The target is a DOMON-like domain-containing protein from Synechococcales.

Target sequence: MNCQNFSLVPFGPSSTNLTICGDLALHAGVMEVVFKLEGDLSAIRIAPPAMAGERRDLLWQTTCLEVFLAHRGAGPYWEFNLSPAGHWNVYRLESYRQGLAPEPAYAQLPFRVQRHLQQLSLSLRCGLPPALALPATADLEAAITAVIQHSDGSLSYWALHHPAAEADFHHRDGFCLQLGRA

Starting minibinder sequence: MEEILTRIERFVLQQLFDLTYQRIARMGSPSDRRLFQRLKRLLAEVREMKREWQRRQRRRGRKGQ

Co-folded model of the target and the binder:
Amino acid sequence: MNCQNFSLVPFGPSSTNLTICGDLALHAGVMEVVFKLEGDLSAIRIAPPAMAGERRDLLWQTTCLEVFLAHRGAGPYWEFNLSPAGHWNVYRLESYRQGLAPEPAYAQLPFRVQRHLQQLSLSLRCGLPPALALPATADLEAAITAVIQHSDGSLSYWALHHPAAEADFHHRDGFCLQLGRA
Amino acid sequence: MEEILTRIERFVLQQLFDLTYQRIARMGSPSDRRLFQRLKRLLAEVREMKREWQRRQRRRGRKGQ
């Protein structure tokens, strides 16, 4: 079992009291991620829960929680987009920002969202993309990010690490979580 | 037809994705915002064409069965 806590930092200076933290775990080809947003949630825009979560594009235009996964040192990587409203997507990219395509292994991606005035938690448990599940002993690296839409409509960009002069969730130096398989 | 529409869809998605990065990198001019909105409309149109094509193929399949 490999489990790591994380805490996100916003790109650039921030005066917000929001904290974004959680856990990422990998066990027997199953990934579990928990995001915990704490602070004054009335200061950010989070759409109401949808009746059913659907695969959607462009979720990052509003509040969106994200996981990036890759084999250590490999070019291809996957991006999970998780809307607190319940909508989702999983993309495969072939190389840095190139070759974007939906990952066909997922027809559904159920996750739980619990929302309160000062706290939101989101938890996902799913199998790895098949191309990442093999070889079963290959190490993975991960990035955890979030786009937060504020009440004035502006966006802030949160990550484990911001390696460049601009916010760039796809920069491989931001994949700071190492997930051992064996 | 469906293969062609899927290629167009992926191309448009890639362009929308690249423009999002340009906005983060502080390249968000008024013309870029207009292009982004045009590409979103194009994506919706391509998806509607895919759905219509699929409906037509299901009708043909039922007739051929």

All structures and outcomes described here are computed predictions, and none comes from an experiment.

The first step is R10K, in the binder's first helix, and the change is predicted to be neutral for binding. The arginine rests against target A101, whereas the lysine only grazes target L100 and A101. Nearby, binder L13 picks up a contact with target L100. One long, positively charged side chain seems to serve about as well as the other here. The starting design remains the running best.

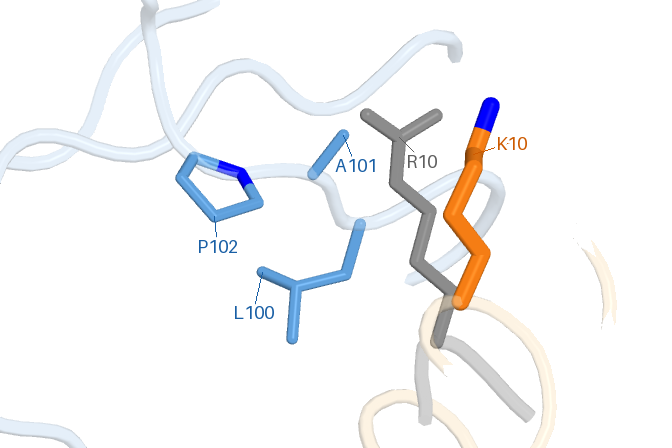
R10K is shown beside target L100, A101 and P102, with the old side chain in gray, the new one in orange and the target's residues in blue. Dashes in these pictures mark polar contacts in a single prediction; the text counts only contacts that most of the models share.

For R47K, in the binder's third helix, the predicted call is better. The arginine forms a salt bridge with target D57, and the lysine keeps that bridge while also packing against the aspartate. A closer fit with the same charge pairing may account for the gain, which comes even though binder E9 now sits near the like charge of D57. R47K is carried forward into the new running best.

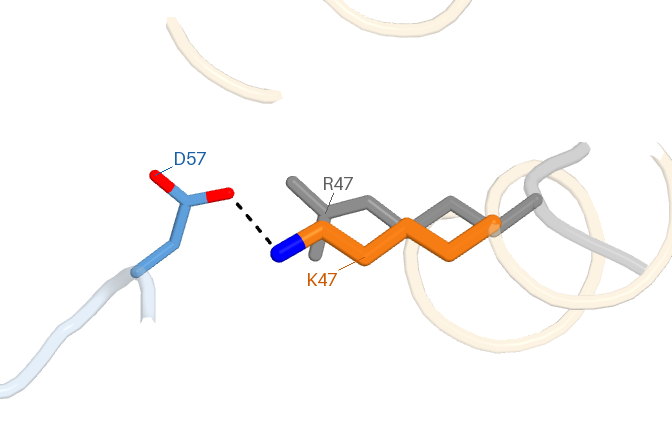
R47K is shown with target D57.

The model suggests that Q14H, in the first helix, leaves affinity for the target lower than before. The glutamine hydrogen-bonds to the backbone of a target loop at R97, G99 and L100. Histidine keeps the bond to R97 and leans on L100, but loses the bonds to G99 and L100. A flexible amide can donate and accept hydrogen bonds at once, and the rigid ring probably cannot meet the same backbone groups. A contact gained between binder K40 and target Q61 does not compensate, and the mutation is dropped.

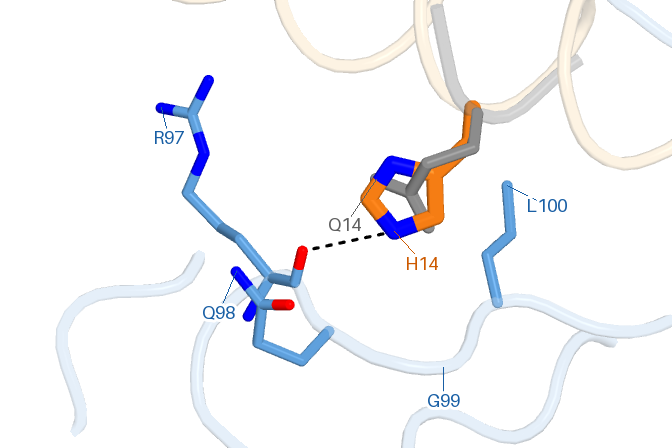
Q14H is shown against target R97, Q98, G99 and L100.

With R62G, near the far end of the third helix, binding is expected to stay level with the running best. Neither the arginine nor the glycine makes a lasting contact with the target, which is probably why removing a whole charged side chain matters so little. The running best keeps R62.

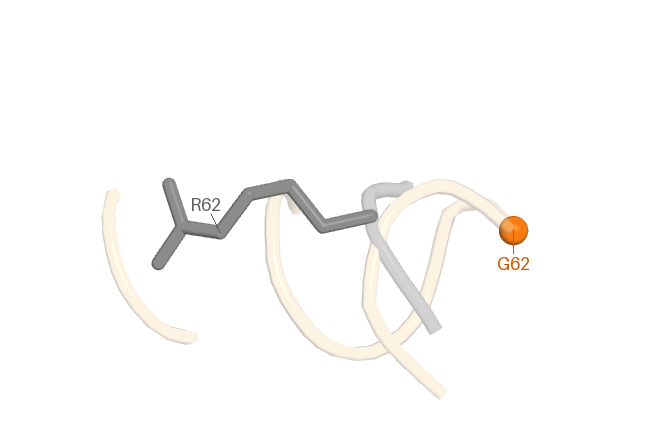
R62G is shown with the old binder laid onto the new pose and no target residue near enough to draw.

The K40R change, also in the third helix, is neutral for predicted binding. The lysine lies against target L58 and, in the model of the running best, hydrogen-bonds to target Q61. Arginine retains the L58 contact without that bond. This suggests that the bond is dispensable and that either side chain's hydrocarbon stem can cover the leucine. K40 stays.

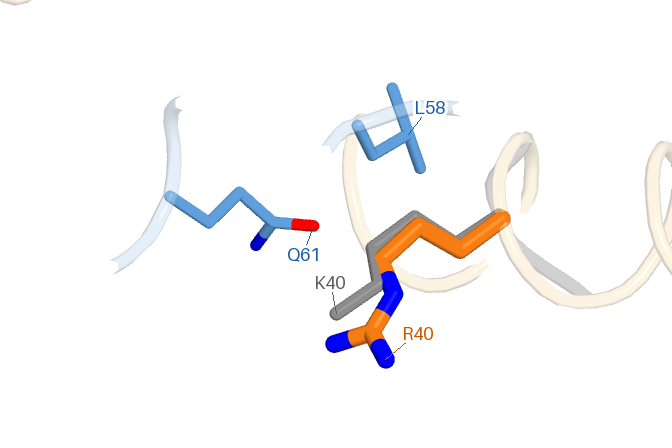
K40R is shown with target L58 and Q61.

For Y21H, in the loop after the binder's first helix, the computed call is no difference. The tyrosine packs against target R97 and D168 and makes a hydrogen bond to target E166. The smaller histidine ring preserves the packing and gives up the bond, so in this pose the tyrosine's extra reach appears to add little. The running best keeps Y21.

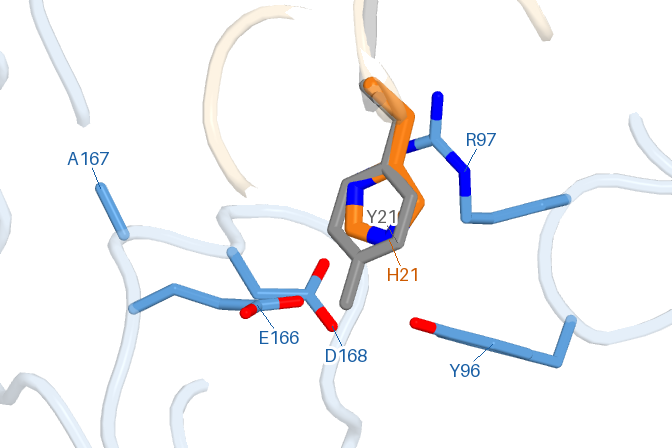
Y21H is shown among target Y96, R97, E166, A167 and D168.

According to the model, Q14G leaves affinity lower than that of the running best. Glycine has no side chain to reach the backbone of target R97, G99 and L100, and the position ceases to make any steady contact. Binder F17 is affected too, trading its contacts with target L93 and R97 for one with Y91. The lost hydrogen bonds are the likeliest cause, perhaps compounded by glycine's tendency to loosen a helix. Q14 is retained.

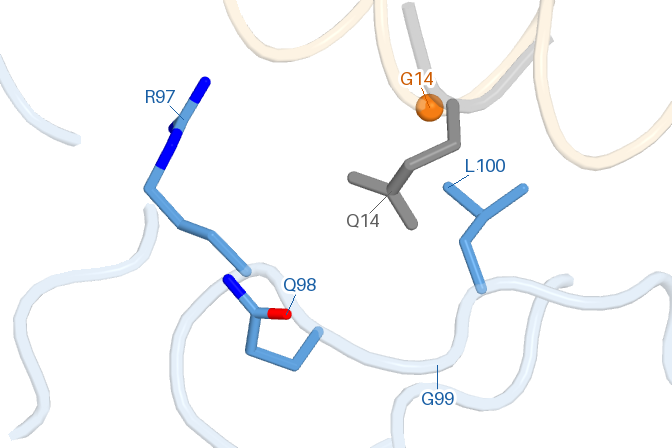
Q14G is shown beside target R97, Q98, G99 and L100.

Once L43E is introduced in the third helix, binding is expected to fall sharply relative to the running best. The leucine only brushes target D57 and L58, yet with glutamate there the model cannot place the binder with confidence, so there are no reliable new contacts to read. A negative charge next to D57, in place of a nonpolar group next to L58, is a plausible cause, although disturbance of the binder's own fold is also possible. The mutation is discarded.

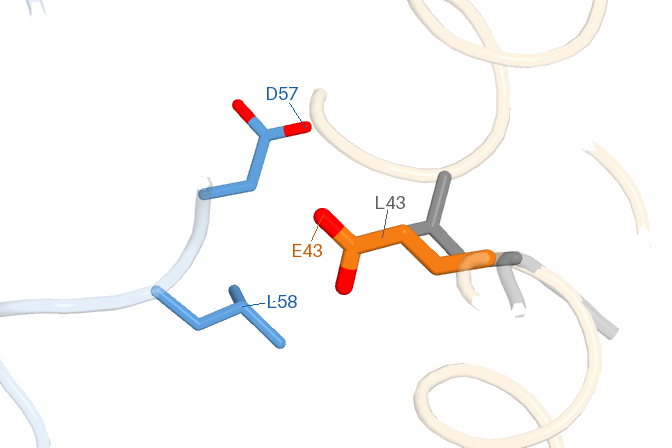
L43E is shown near target D57 and L58, with the variant laid onto the earlier design's pose.

The F17M change, in the first helix, is predicted to hurt binding. The phenylalanine ring sits among target W60, L93, R97, L100 and H170, while methionine reaches only W60 and L100. Methionine is also hydrophobic, but its thin, flexible chain probably fills this pocket less well than a broad aromatic ring. Elsewhere, binder D18 gains a salt bridge with target R97 and binder F36 meets target W60, without making up the difference. F17 stays.

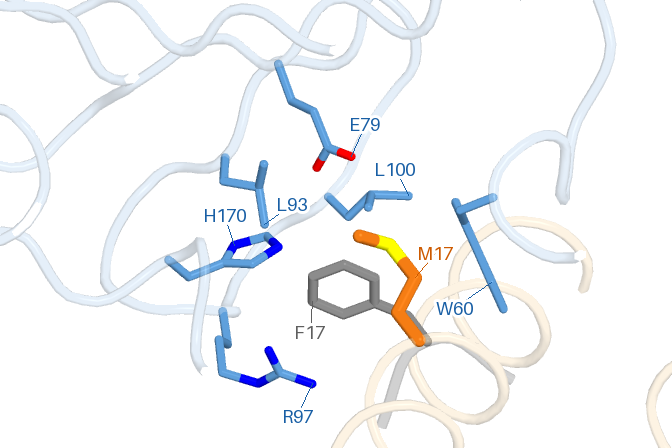
F17M is shown among target W60, E79, L93, R97, L100 and H170.

For K47E, in the third helix, the predicted call is worse. The lysine's packing and salt bridge with target D57 give way to a carboxylate close to another carboxylate. Attraction turning into repulsion is the natural reading, and it fits the series at this position, where arginine and lysine both pair with D57 and glutamate cannot. The running best keeps K47.

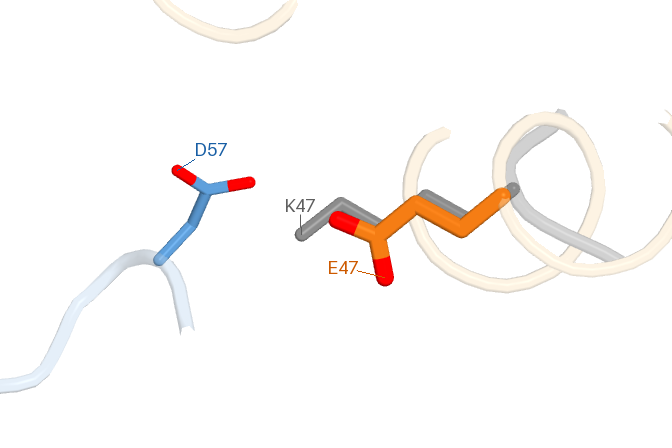
K47E is shown with target D57.

The model suggests that L13I, in the first helix, leaves affinity far lower than before. The leucine touches target D57, Y91 and L100. Isoleucine keeps D57 and L100 but loses Y91, and neighboring binder Q14 loses its hydrogen bond to the backbone of target G99. The two side chains contain the same atoms, so shape is the likely issue: isoleucine branches closer to the main chain, which may both pull it away from Y91 and alter how the helix sits against the target loop. L13 is retained.

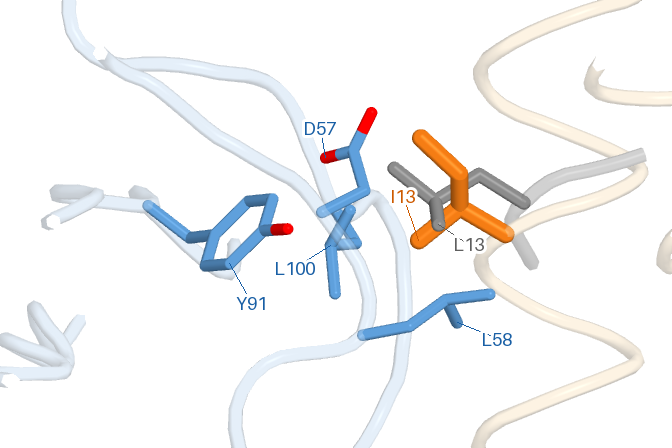
L13I is shown with target D57, L58, Y91 and L100.

With I24P, in the binder's second helix, binding is expected to rise greatly relative to the running best. The isoleucine packs against target Y157 and A167, whereas the proline only skims Y157, so the residue's own contacts do not explain the gain. The pose shifts, however. Binder Y21 gives up its packing against target R97 and D168, settles against target W60 and E66, and hydrogen-bonds to E66, while binder F17 loses touch with target L93. Proline restricts the backbone, and it may favor a conformation of the preceding loop that seats the tyrosine better. I24P joins R47K in the running best.

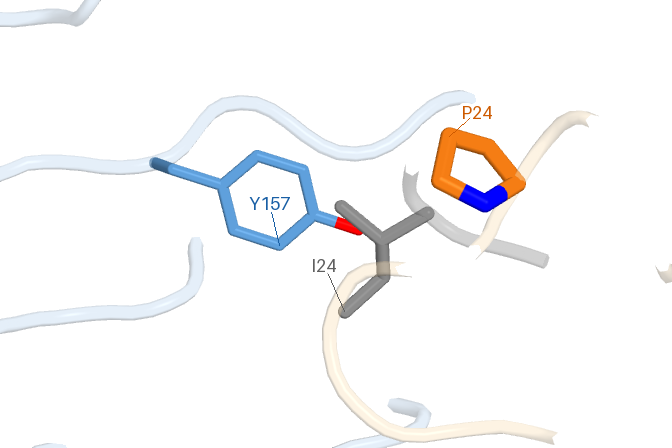
I24P is shown near target Y157, with the old binder laid onto the new pose.

The Q14F change is predicted to hurt binding badly. In the shifted pose, the glutamine still bonds to the backbone of target R97, G99 and L100. Phenylalanine has no polar group to do the same and makes only glancing contact with R97, Q98 and L100. Binder Y21 also loses a backbone hydrogen bond with target R97, although binder D18 gains a salt bridge to that residue. As with histidine and glycine, the result points to a need for the glutamine's hydrogen bonds, which bulk does not replace. The mutation is dropped.

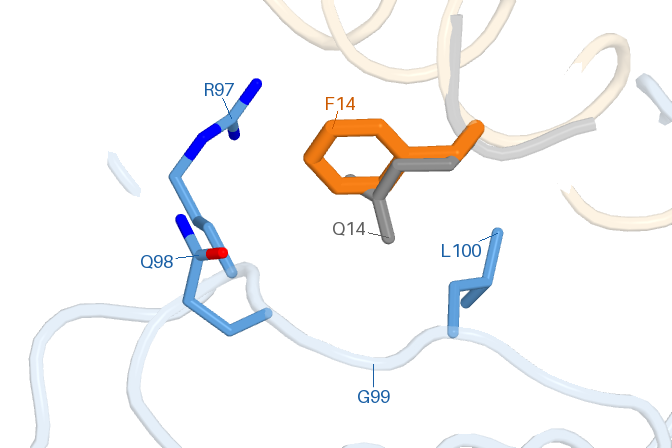
Q14F is shown against target R97, Q98, G99 and L100.

For D18Q, in the first helix, the computed call is worse. The aspartate is only in marginal contact with target R97, while the glutamine hydrogen-bonds to its backbone, and binder F17 regains target L93. Against these gains, binder Y21 loses its packing with target E66 and its backbone hydrogen bond with R97. Unsettling Y21, and perhaps removing a negative charge near the arginine, seems to cost more than the new contacts return. D18 stays.

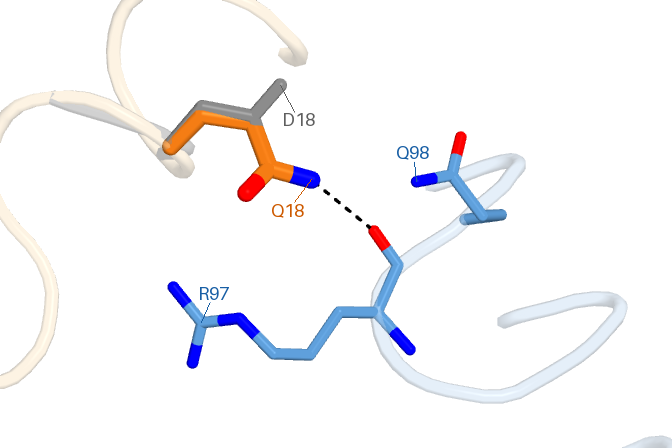
D18Q is shown with target R97 and Q98.

The model suggests that R10K, now made in the design carrying R47K and I24P, leaves affinity where it was. Arginine and lysine both rest against target A101, so the position appears as indifferent to this exchange as it is in the starting pose. The running best is unchanged.

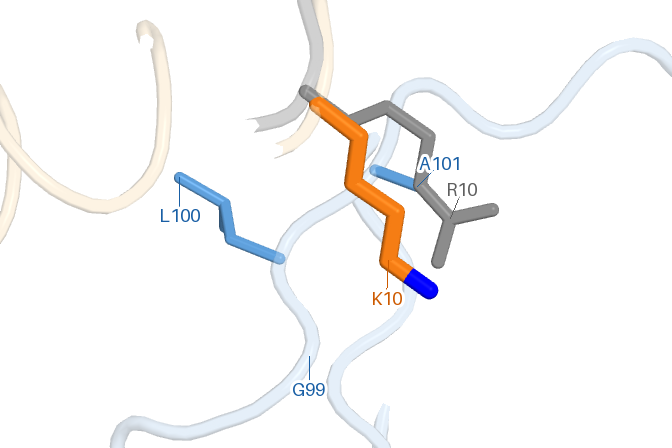
R10K is shown beside target G99, L100 and A101.

The best design overall carries I24P and R47K. It is predicted to bind far better than the starting design, and its interface is modeled with confidence.

Final sequence: MEEILTRIERFVLQQLFDLTYQRPARMGSPSDRRLFQRLKRLLAEVKEMKREWQRRQRRRGRKGQ

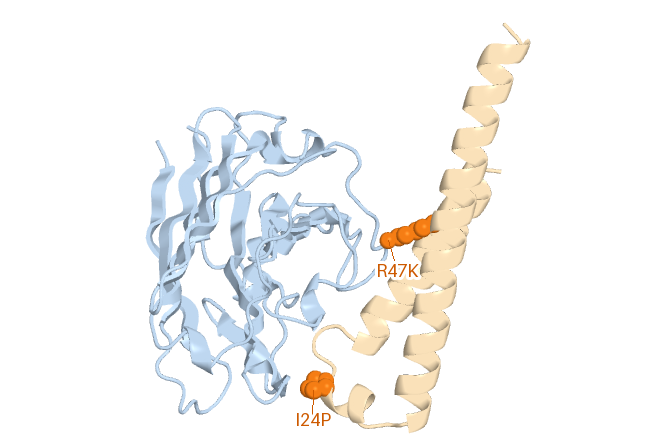
The whole final complex is shown with the target in pale blue, the binder in pale orange and the side chains changed by I24P and R47K as orange spheres.

The predictions favor a binder whose first helix fits closely against the target loop from R97 to L100 and the aromatic residues nearby. Binder position 13 wants leucine, which reaches target Y91 as well as D57 and L100. Position 14 wants glutamine to hydrogen-bond to the loop's backbone, and position 17 prefers a phenylalanine ring among target W60, R97, L100 and H170.

Beyond that helix, the predictions favor proline at binder position 24, apparently for the pose it permits. In that pose, binder Y21 lies among target W60, F169 and H170 and hydrogen-bonds to target E66 and E79, so its tolerance of histidine in the earlier pose may no longer hold. Binder Q22 packs against target Y157 and A167 to F169, and binder T20 hydrogen-bonds to target W60, though neither is tested by mutation. In the third helix, the favored residues facing target D57 are leucine at 43 and a positive charge at 47, with lysine ahead of arginine. Lysine and arginine fare alike at binder positions 10 and 40, and position 62 tolerates glycine.

The changes to avoid, by these predictions, are acidic side chains at binder positions 43 and 47, isoleucine's early branching at 13, a ring or a missing side chain at 14, the slimmer methionine at 17, and glutamine in place of the aspartate at 18.